A tryptophan next to the C-terminus was the most distinctive residue of the site studied on the TIGR02450 family Trp-rich protein from Gammaproteobacteria, which also presented several aliphatic side chains and lysines.

The target sequence was: MNKINPKKLLNSKWTAVTPINKEKHFIISKMQFDEEGIVVVDCCIEAVMSKRAMTINWLDLKDESHWLQGWK

The starting binder was a nanobody (VHH): QVQLQESGGGLVQAGGSLRLSCAASERTISFDLMGWYRQAPGKEREFVATIVLGGNTDYADSVKGRFTISRDNAKNTVYLQMNSLKPEDTAVYYCAAFIATPERLSEYWGQGTQVTVSS

This is the structural model for those sequences.
């Protein structure tokens, strides 16, 4: 599993293990926490090449079969 | 302030070769990702090849085996060697470079260079 601190995810670099639509390299473009700063309420990932963005569950990034940390 | 300038485009017969170059105006910046994209008239811009700072490369299926991307970090330049060119490769080719820091993503694009492959 990828080791992740959600408070350091914004602007982090990610590589899709199995690219779809030739979108391989991504950046976390938005992170939003609840009022107490504890619970993630929004996480957006953006394909660098196309600028296409989508909302994800940030816990999905822990799955090494789908995501590599960094641009590889 | 960083500018990318493509060169090496032109007219070539099918089966021929061209070598594209893309130089960054600032040589002290390390780009995390550099790449080549192309856009034919009436089509969306498509991925051609990328090279990461560590040297790993990736290619669109349509060019794999025919095109080779490389980079010279001392010159802050990326190259695209295009062999066995086909009329379908006719497009404007764009260079792109990307830097991601904890504060922001910075992206840079060149103005493009025309490649025309005649049959």
């Amino acid at each position: 599993m990828n080791k992740i601190n959600p408070k350091k995810l914004l602007n982090s670099k990610w590589t899709a293990v199995t690219p779809i639509n030739k979108e391989k390299h991504f950046i976390i473009s938005k992170m939003q926490f609840d009022e107490e700063g504890i619970v993630v309420v929004d996480c957006c990932i953006e394909a660098v090449m196309s600028k296409r963005a989508m909302t994800i569950n940030w816990l999905d990034l822990k799955d090494e079969s789908h995501w590599l940390q960094g641009w590889k | 302030q960083v500018q990318l300038q493509e060169s090496g485009g032109g007219l070539v017969q099918a089966g021929g070769s061209l070598r594209l170059s893309c130089a960054a105006s600032e040589r002290t910046i390390s780009f995390d990702l550099m790449g080549w994209y192309r856009q034919a008239p009436g089509k969306e811009r498509e991925f051609v090849a990328t090279i990461v700072l560590g040297g790993n490369t990736d290619y669109a299926d349509s060019v794999k085996g025919r095109f080779t991307i490389s980079r010279d970090n001392a010159k802050n330049t990326v190259y695209l060697q295009m062999n066995s060119l086909k009329p379908e490769d006719t497009a404007v080719y764009y260079c792109a470079a990307f830097i991601a820091t904890p504060e922001r993503l910075s992206e840079y694009w060149g103005q493009g260079t025309q490649v025309t492959v005649s049959s």

Binding was never measured, and all structures and effects described here came from a structure prediction model. In the starting complex, Phe98 in the binder's CDR3 lay against a hydrophobic patch formed by the target's Val48, Met49 and Trp71. CDR1 and CDR2 also met that tryptophan, while acidic binder residues paired with the target's Lys13, Lys24 and Lys51. Each round tested a substitution on the working design, the best obtained up to that point.

The first round put glutamine in place of the binder's Phe98, and predicted affinity was lower. The phenyl ring had covered the target's Val48, Met49 and Trp71, whereas the glutamine could not be placed reliably. A polar amide was probably a poor partner for this nonpolar surface, and phenylalanine was retained.

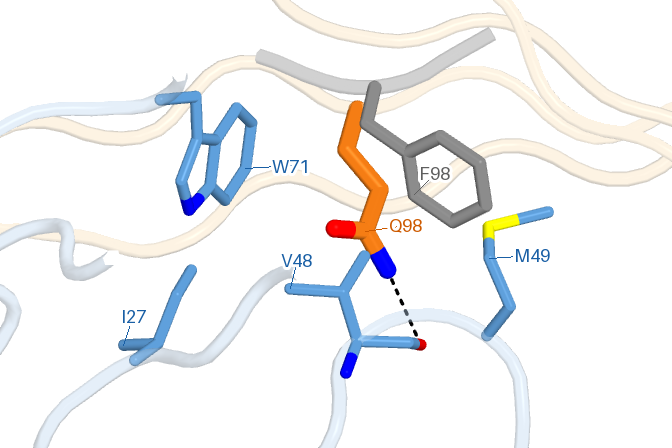
Glutamine (orange) in place of Phe98 (gray), with the target's Ile27, Val48, Met49 and Trp71 in blue. The close-ups each come from a single predicted structure, whose polar contacts are dashed; the text counts only contacts that most of the models share.

Phenylalanine in place of Asp58, in CDR2, was predicted to boost binding. The aspartate had formed a salt bridge with the target's Lys24; the ring instead rested against Pro19, Lys22 and Lys24. Proline and the methylene chains of lysines offer hydrocarbon surface, and covering it may have been worth more than an exposed ion pair. Although the binder's Leu33 left Met49 and its Glu107 approached the like-charged Glu46, this variant became the working design.

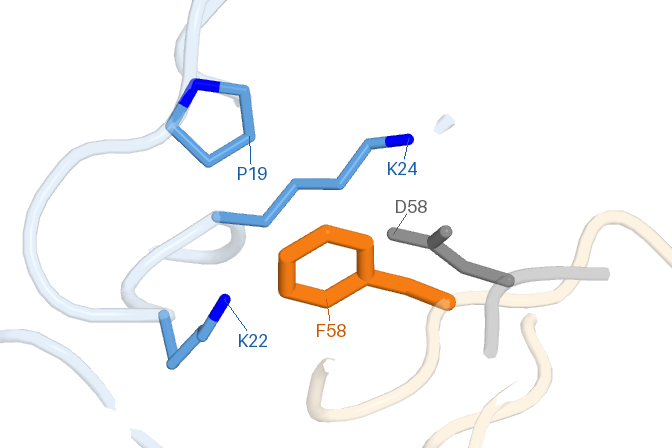
Phenylalanine in place of Asp58, with the target's Pro19, Lys22 and Lys24.

With tryptophan in place of Phe98, predicted affinity was lower. The indole still met the target's Val48 and Trp71 but missed Met49, and the binder's framework residue Phe47 lost contact with Lys22. The larger ring apparently fitted these surroundings less well and was not kept.

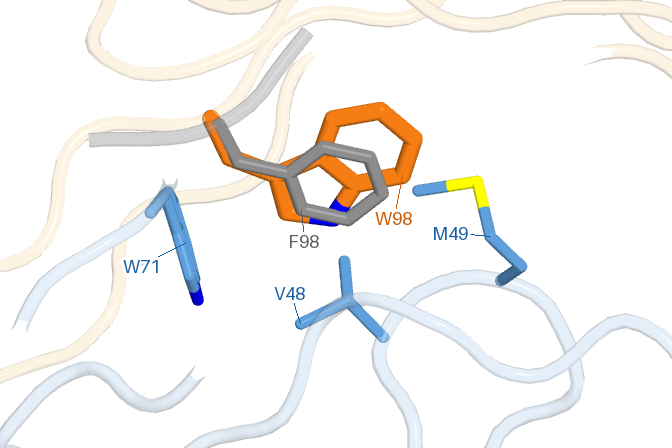
Tryptophan in place of Phe98, beside the target's Val48, Met49 and Trp71.

Tyrosine in place of Pro102, in CDR3, was predicted to diminish binding sharply. The proline's backbone had been hydrogen-bonded to the target's Asn11, but the tyrosine had no well-defined position. The bulky residue may have unsettled the loop conformation behind that bond, and proline stayed.

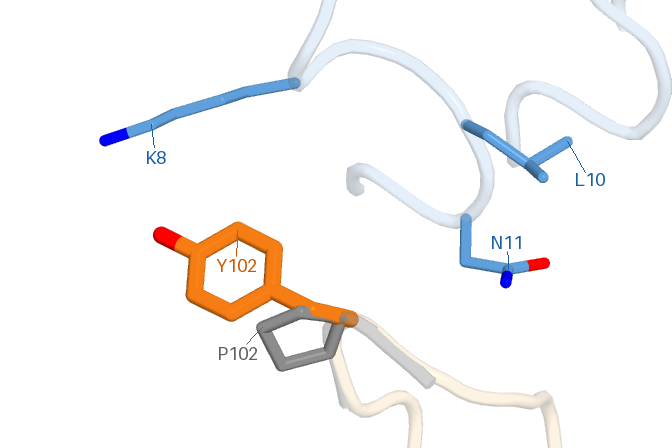
Tyrosine in place of Pro102, near the target's Lys8, Leu10 and Asn11.

Glutamate in place of the same proline left predicted affinity about level. The backbone hydrogen bond to the target's Asn11 survived, and the binder's Trp109 picked up a contact with Met49. The proline ring thus seemed dispensable as long as the main chain reached its partner, though the substitution was not adopted.

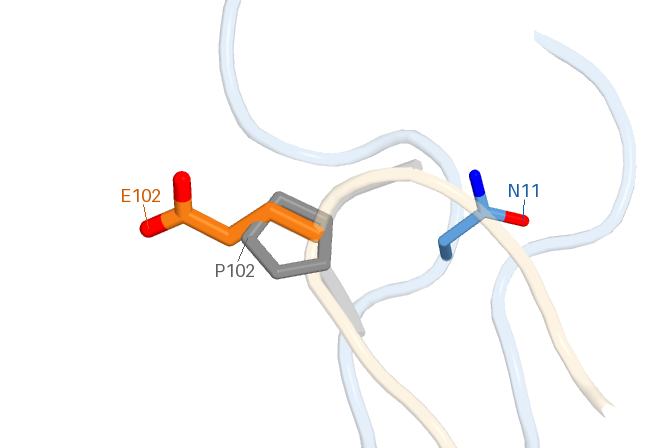
Glutamate in place of Pro102, with the target's Asn11.

The next round placed methionine in place of Leu105, also in CDR3, with little effect on predicted binding. Leucine had touched the target's Ile27, and methionine reached Val48 as well. The binder also gained a Leu33 contact with Val48 and a hydrogen bond from its Ala100 backbone to Lys13. These additions brought no evident advantage, so the working design stood.

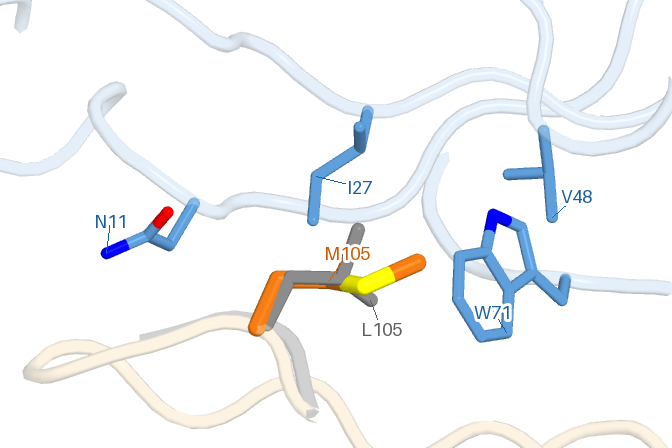
Methionine in place of Leu105, among the target's Asn11, Ile27, Val48 and Trp71.

Predicted affinity was lower with threonine in place of Phe98. The short, branched side chain touched the target's Trp71 but no longer Val48 or Met49, suggesting that it could not span the patch. The binder also lost the Asp32 salt bridge to Lys13 and the Glu103 backbone bond to Asn11, and the variant was discarded.

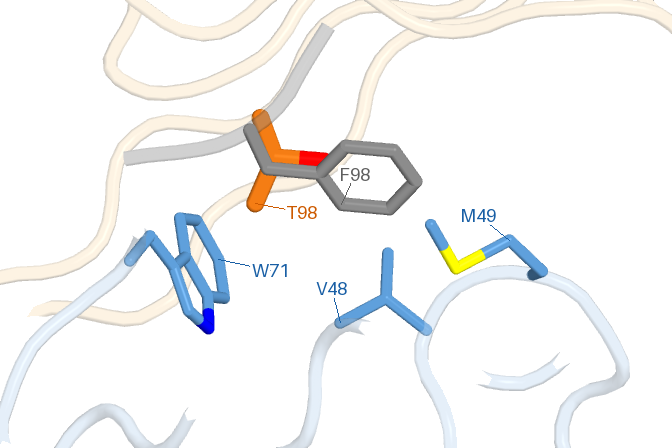
Threonine in place of Phe98, with the target's Val48, Met49 and Trp71.

Tyrosine in place of Leu105 was predicted to boost binding and joined Phe58 in the working design. It preserved the contact with the target's Ile27 and extended to Trp71, an aromatic pairing that plausibly explained the gain. Around it, the binder's Phe58 took over the Met49 contact from Phe98, Ala100 left Trp71 and formed a backbone hydrogen bond to Lys13, and Glu103 lost its bond to Asn11.

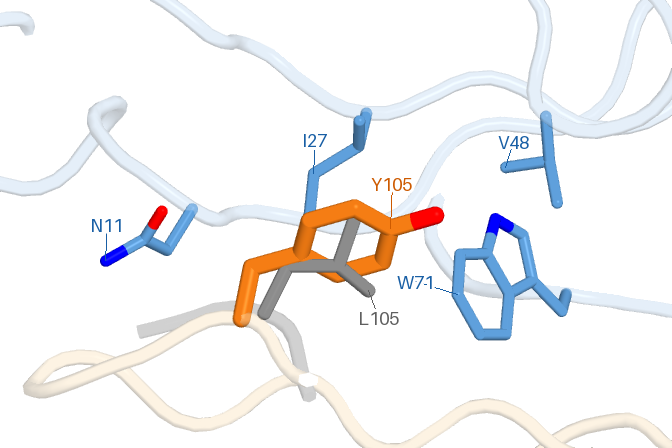
Tyrosine in place of Leu105, among the target's Asn11, Ile27, Val48 and Trp71.

Asparagine in place of Pro102 gave a lower predicted affinity and was set aside. It only grazed the target's Leu10 and Asn11, without the backbone hydrogen bond. This agreed with the tyrosine and glutamate rounds, in which the outcome appeared to follow the fate of that bond.

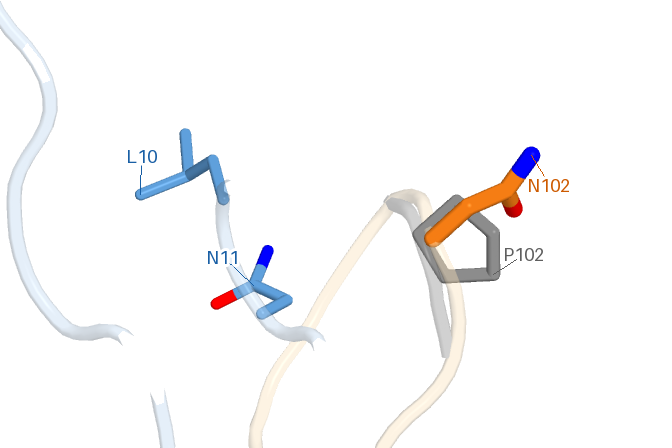
Asparagine in place of Pro102, near the target's Leu10 and Asn11.

In CDR1, glutamate in place of Asp32 made no appreciable difference to predicted binding. In this working design the aspartate lay against the target's Lys13 and Trp71, and the longer glutamate kept these contacts while forming a salt bridge to the lysine. The cost of desolvating and ordering a flexible side chain may have cancelled the benefit. Aspartate remained.

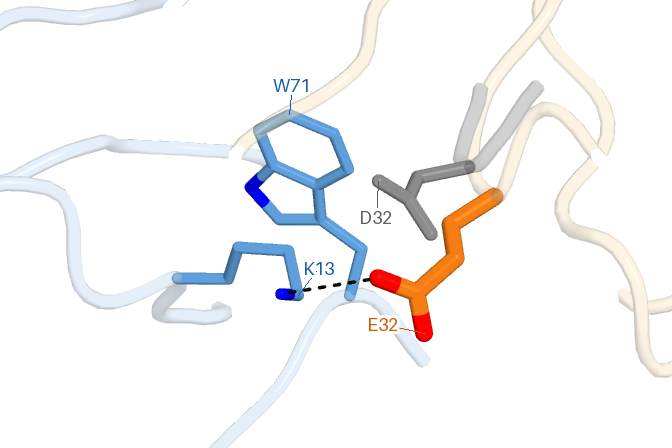
Glutamate in place of Asp32, with the target's Lys13 and Trp71.

When glutamine was tried in place of Phe58, predicted affinity was essentially unchanged. It gave up the target's Pro19 and Met49, but stayed against Lys22 and Lys24 and hydrogen-bonded to the Lys22 backbone. The earlier gain over aspartate may therefore have reflected a neutral side chain able to reach Lys22, more than aromaticity itself. Phenylalanine was carried forward.

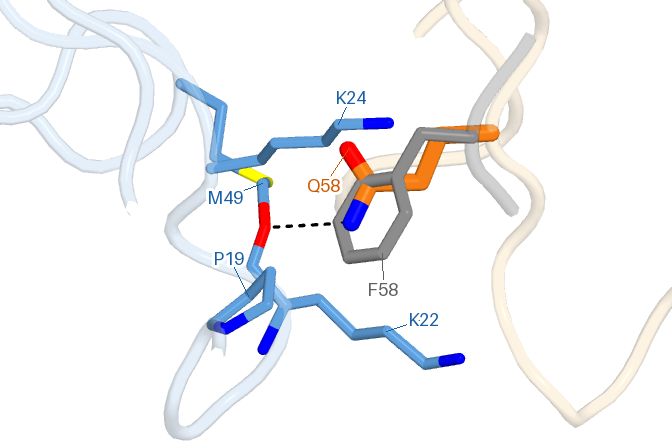
Glutamine in place of Phe58, with the target's Pro19, Lys22, Lys24 and Met49.

Predicted affinity was higher with isoleucine in place of Phe31, in CDR1, and the substitution entered the working design. Neither residue made a consistent contact with the target. Elsewhere, the binder's Asp32 stopped packing against Lys13, Val52 left His25, and Ala100 lost its backbone bond to Lys13. The contacts did not explain the improvement.

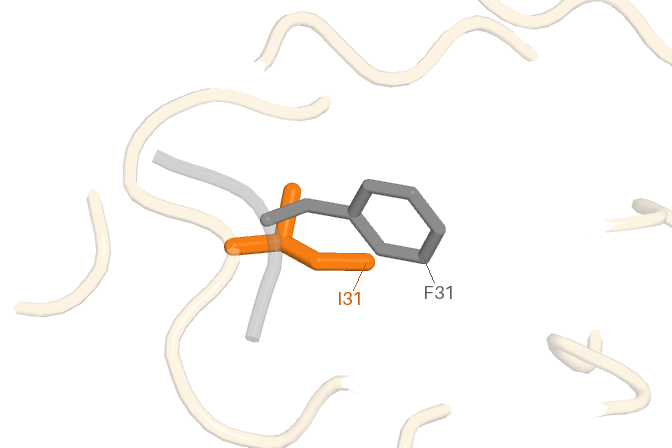
Isoleucine in place of Phe31, with no target residue close enough to be drawn.

Leucine in place of Phe98 was predicted to diminish binding and was not retained. It touched the target's Val48 and Trp71, just as phenylalanine now did, but the binder's framework residue Asp61 lost its salt bridge to Lys22 and Glu107 no longer lay against Lys51. Hydrophobicity alone seemed insufficient, perhaps because a flat ring matched the patch more closely.

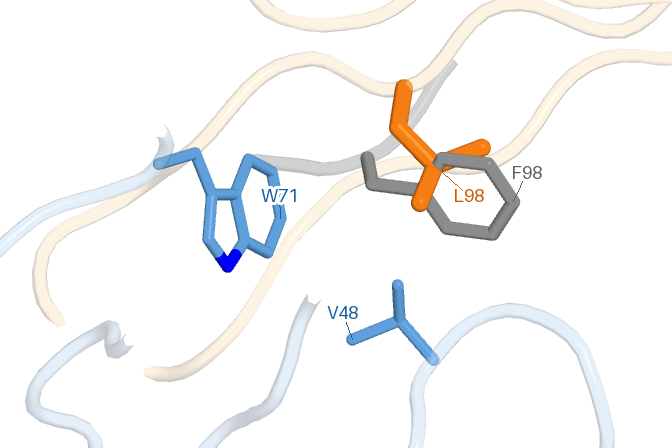
Leucine in place of Phe98, beside the target's Val48 and Trp71.

Tryptophan in place of Phe98 was then revisited, with Tyr105 and Ile31 present, and predicted affinity held roughly steady. The indole kept the contacts with the target's Val48 and Trp71. Among other shifts, the binder's Tyr37 gained a hydrogen bond to the Met49 backbone while Thr50 lost touch with that residue. Tryptophan may have cost less this time because Phe98 no longer had a Met49 contact to surrender. The working design was unchanged.

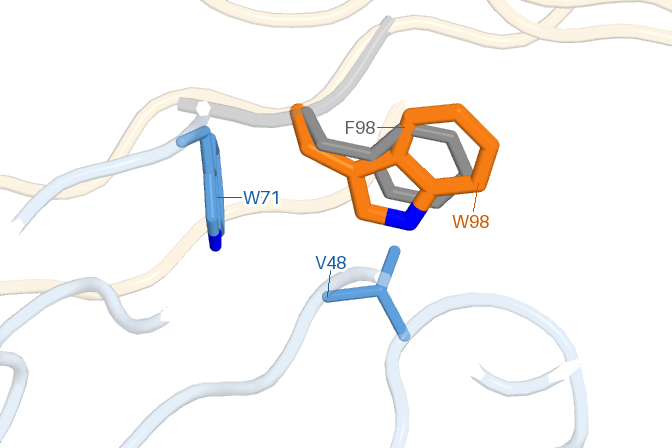
Tryptophan in place of Phe98, beside the target's Val48 and Trp71.

Lysine in place of Arg104, in CDR3, was predicted to be about neutral for binding. Either side chain merely brushed the target's Asn11, so exchanging one cation for another at the margin presumably altered little. Arginine was kept.

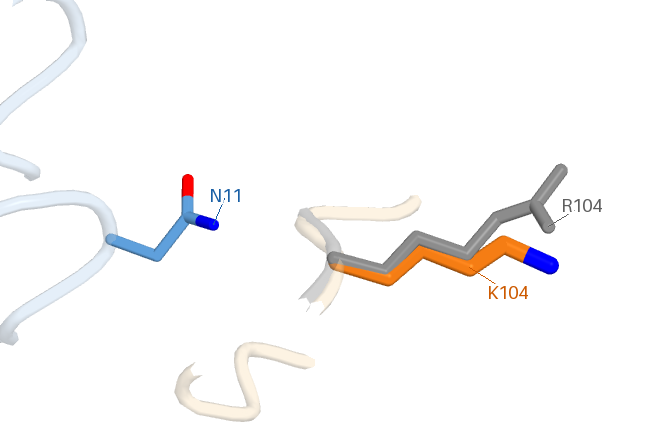
Lysine in place of Arg104, near the target's Asn11.

With valine in place of Ala100, in the same loop, predicted affinity was much lower. Alanine had contacted only the target's Lys13, whereas valine also met Asn11, Ile27 and Trp71. The added contacts probably signified crowding, as a β-branched side chain can strain a space suited to a methyl group. The variant was rejected.

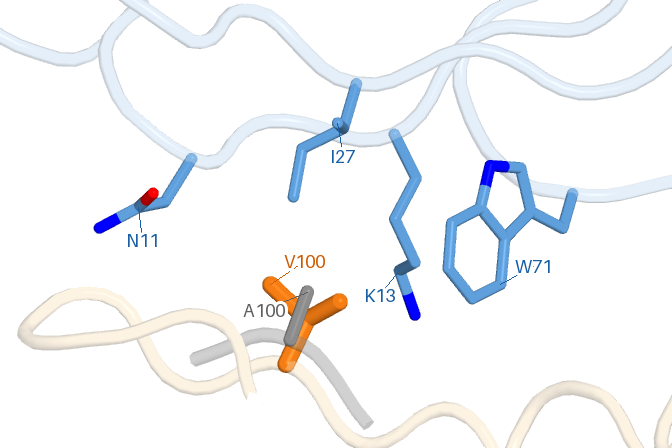
Valine in place of Ala100, among the target's Asn11, Lys13, Ile27 and Trp71.

Tryptophan in place of Tyr105 was predicted to diminish binding greatly, and tyrosine stayed. The indole remained on the target's Ile27 but lost Trp71, the contact that had distinguished tyrosine from leucine and methionine. Given the size of the drop, the fused rings may also have been difficult to accommodate.

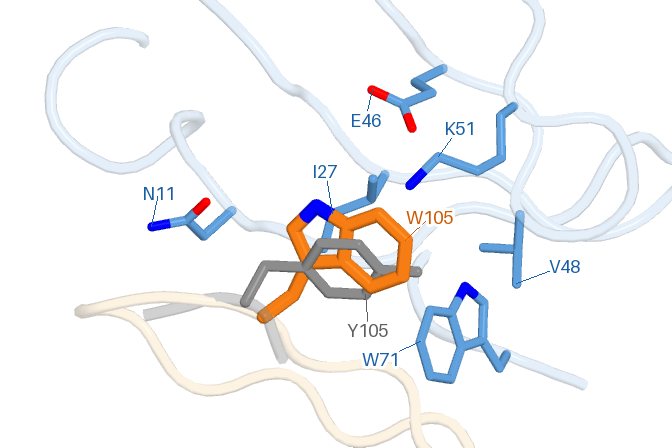
Tryptophan in place of Tyr105, with the target's Asn11, Ile27, Glu46, Val48, Lys51 and Trp71.

Arginine in place of Phe98 produced a far lower predicted affinity. Packing against the target's Val48 and Trp71 gave way to a hydrogen bond with the Val48 backbone, and the binder shifted on the target, parting Thr50 from Met49 and Tyr105 from Trp71. The hydrophobic patch apparently could not house a charged group, and the substitution was dropped.

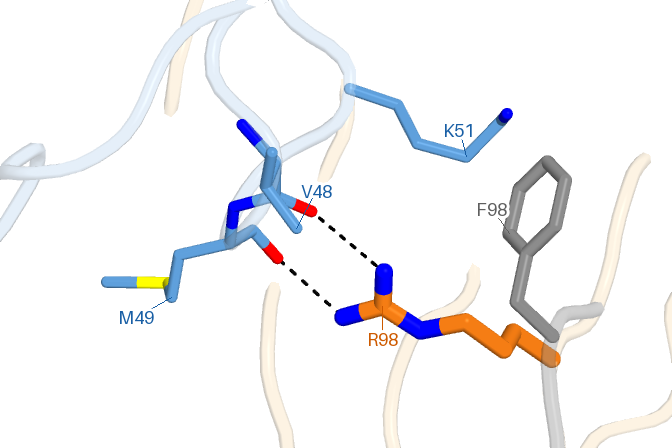
Arginine in place of Phe98, with the old binder laid onto the new pose beside the target's Val48, Met49 and Lys51.

In CDR2, arginine in place of Asn56 was predicted to diminish binding. The asparagine had scarcely reached the target's Lys72, whereas arginine lay against it. Bringing positive side chains together may have cost more than the contact returned, so asparagine was retained.

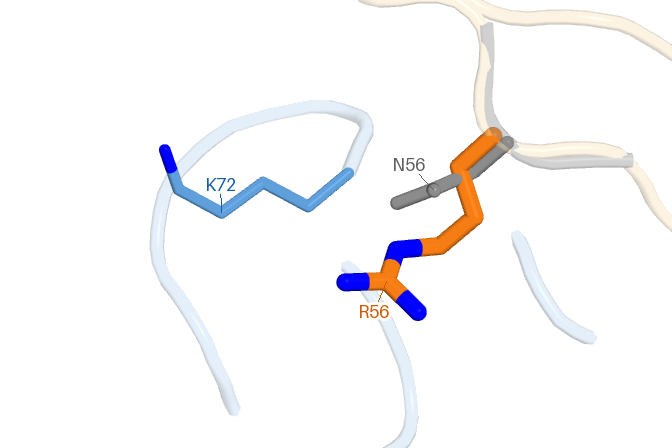
Arginine in place of Asn56, with the target's Lys72.

The best design overall had the sequence: QVQLQESGGGLVQAGGSLRLSCAASERTISIDLMGWYRQAPGKEREFVATIVLGGNTFYADSVKGRFTISRDNAKNTVYLQMNSLKPEDTAVYYCAAFIATPERYSEYWGQGTQVTVSS

It carried isoleucine in place of Phe31, phenylalanine in place of Asp58 and tyrosine in place of Leu105. Its predicted affinity was far higher than that of the starting nanobody, although the interface was modelled with only moderate confidence.

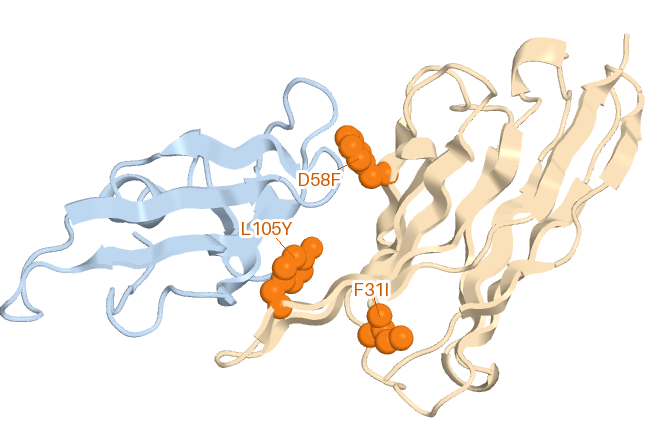
The whole final complex, with the target in pale blue, the binder in pale orange and the side chains that differ from the start as orange spheres.

Taken together, the predictions favored a binder that surrounded the target's Trp71 with aromatic rings of moderate size: phenylalanine at position 98, also covering Val48, and tyrosine at 105, also covering Ile27. The binder's Asp32, Leu33 and Val52 completed the contacts with that tryptophan. CDR3 fared best with a small residue at 100 and with proline or glutamate at 102, which preserved the backbone bond to the target's Asn11. At binder position 58, neutral phenylalanine or glutamine lying along Lys22 and Lys24 was preferred to aspartate, whereas either acid served at 32, beside Lys13. Isoleucine was favored at 31 for reasons the contacts did not reveal.

The predictions disfavored polar, charged or aliphatic replacements at binder position 98, where even tryptophan at best broke even. They likewise argued against valine at 100, tyrosine or asparagine at 102, tryptophan at 105, and arginine at 56 facing the target's Lys72. Added contacts alone did not reliably raise predicted affinity, which appeared to depend more on matching each side chain's size and shape to the space available.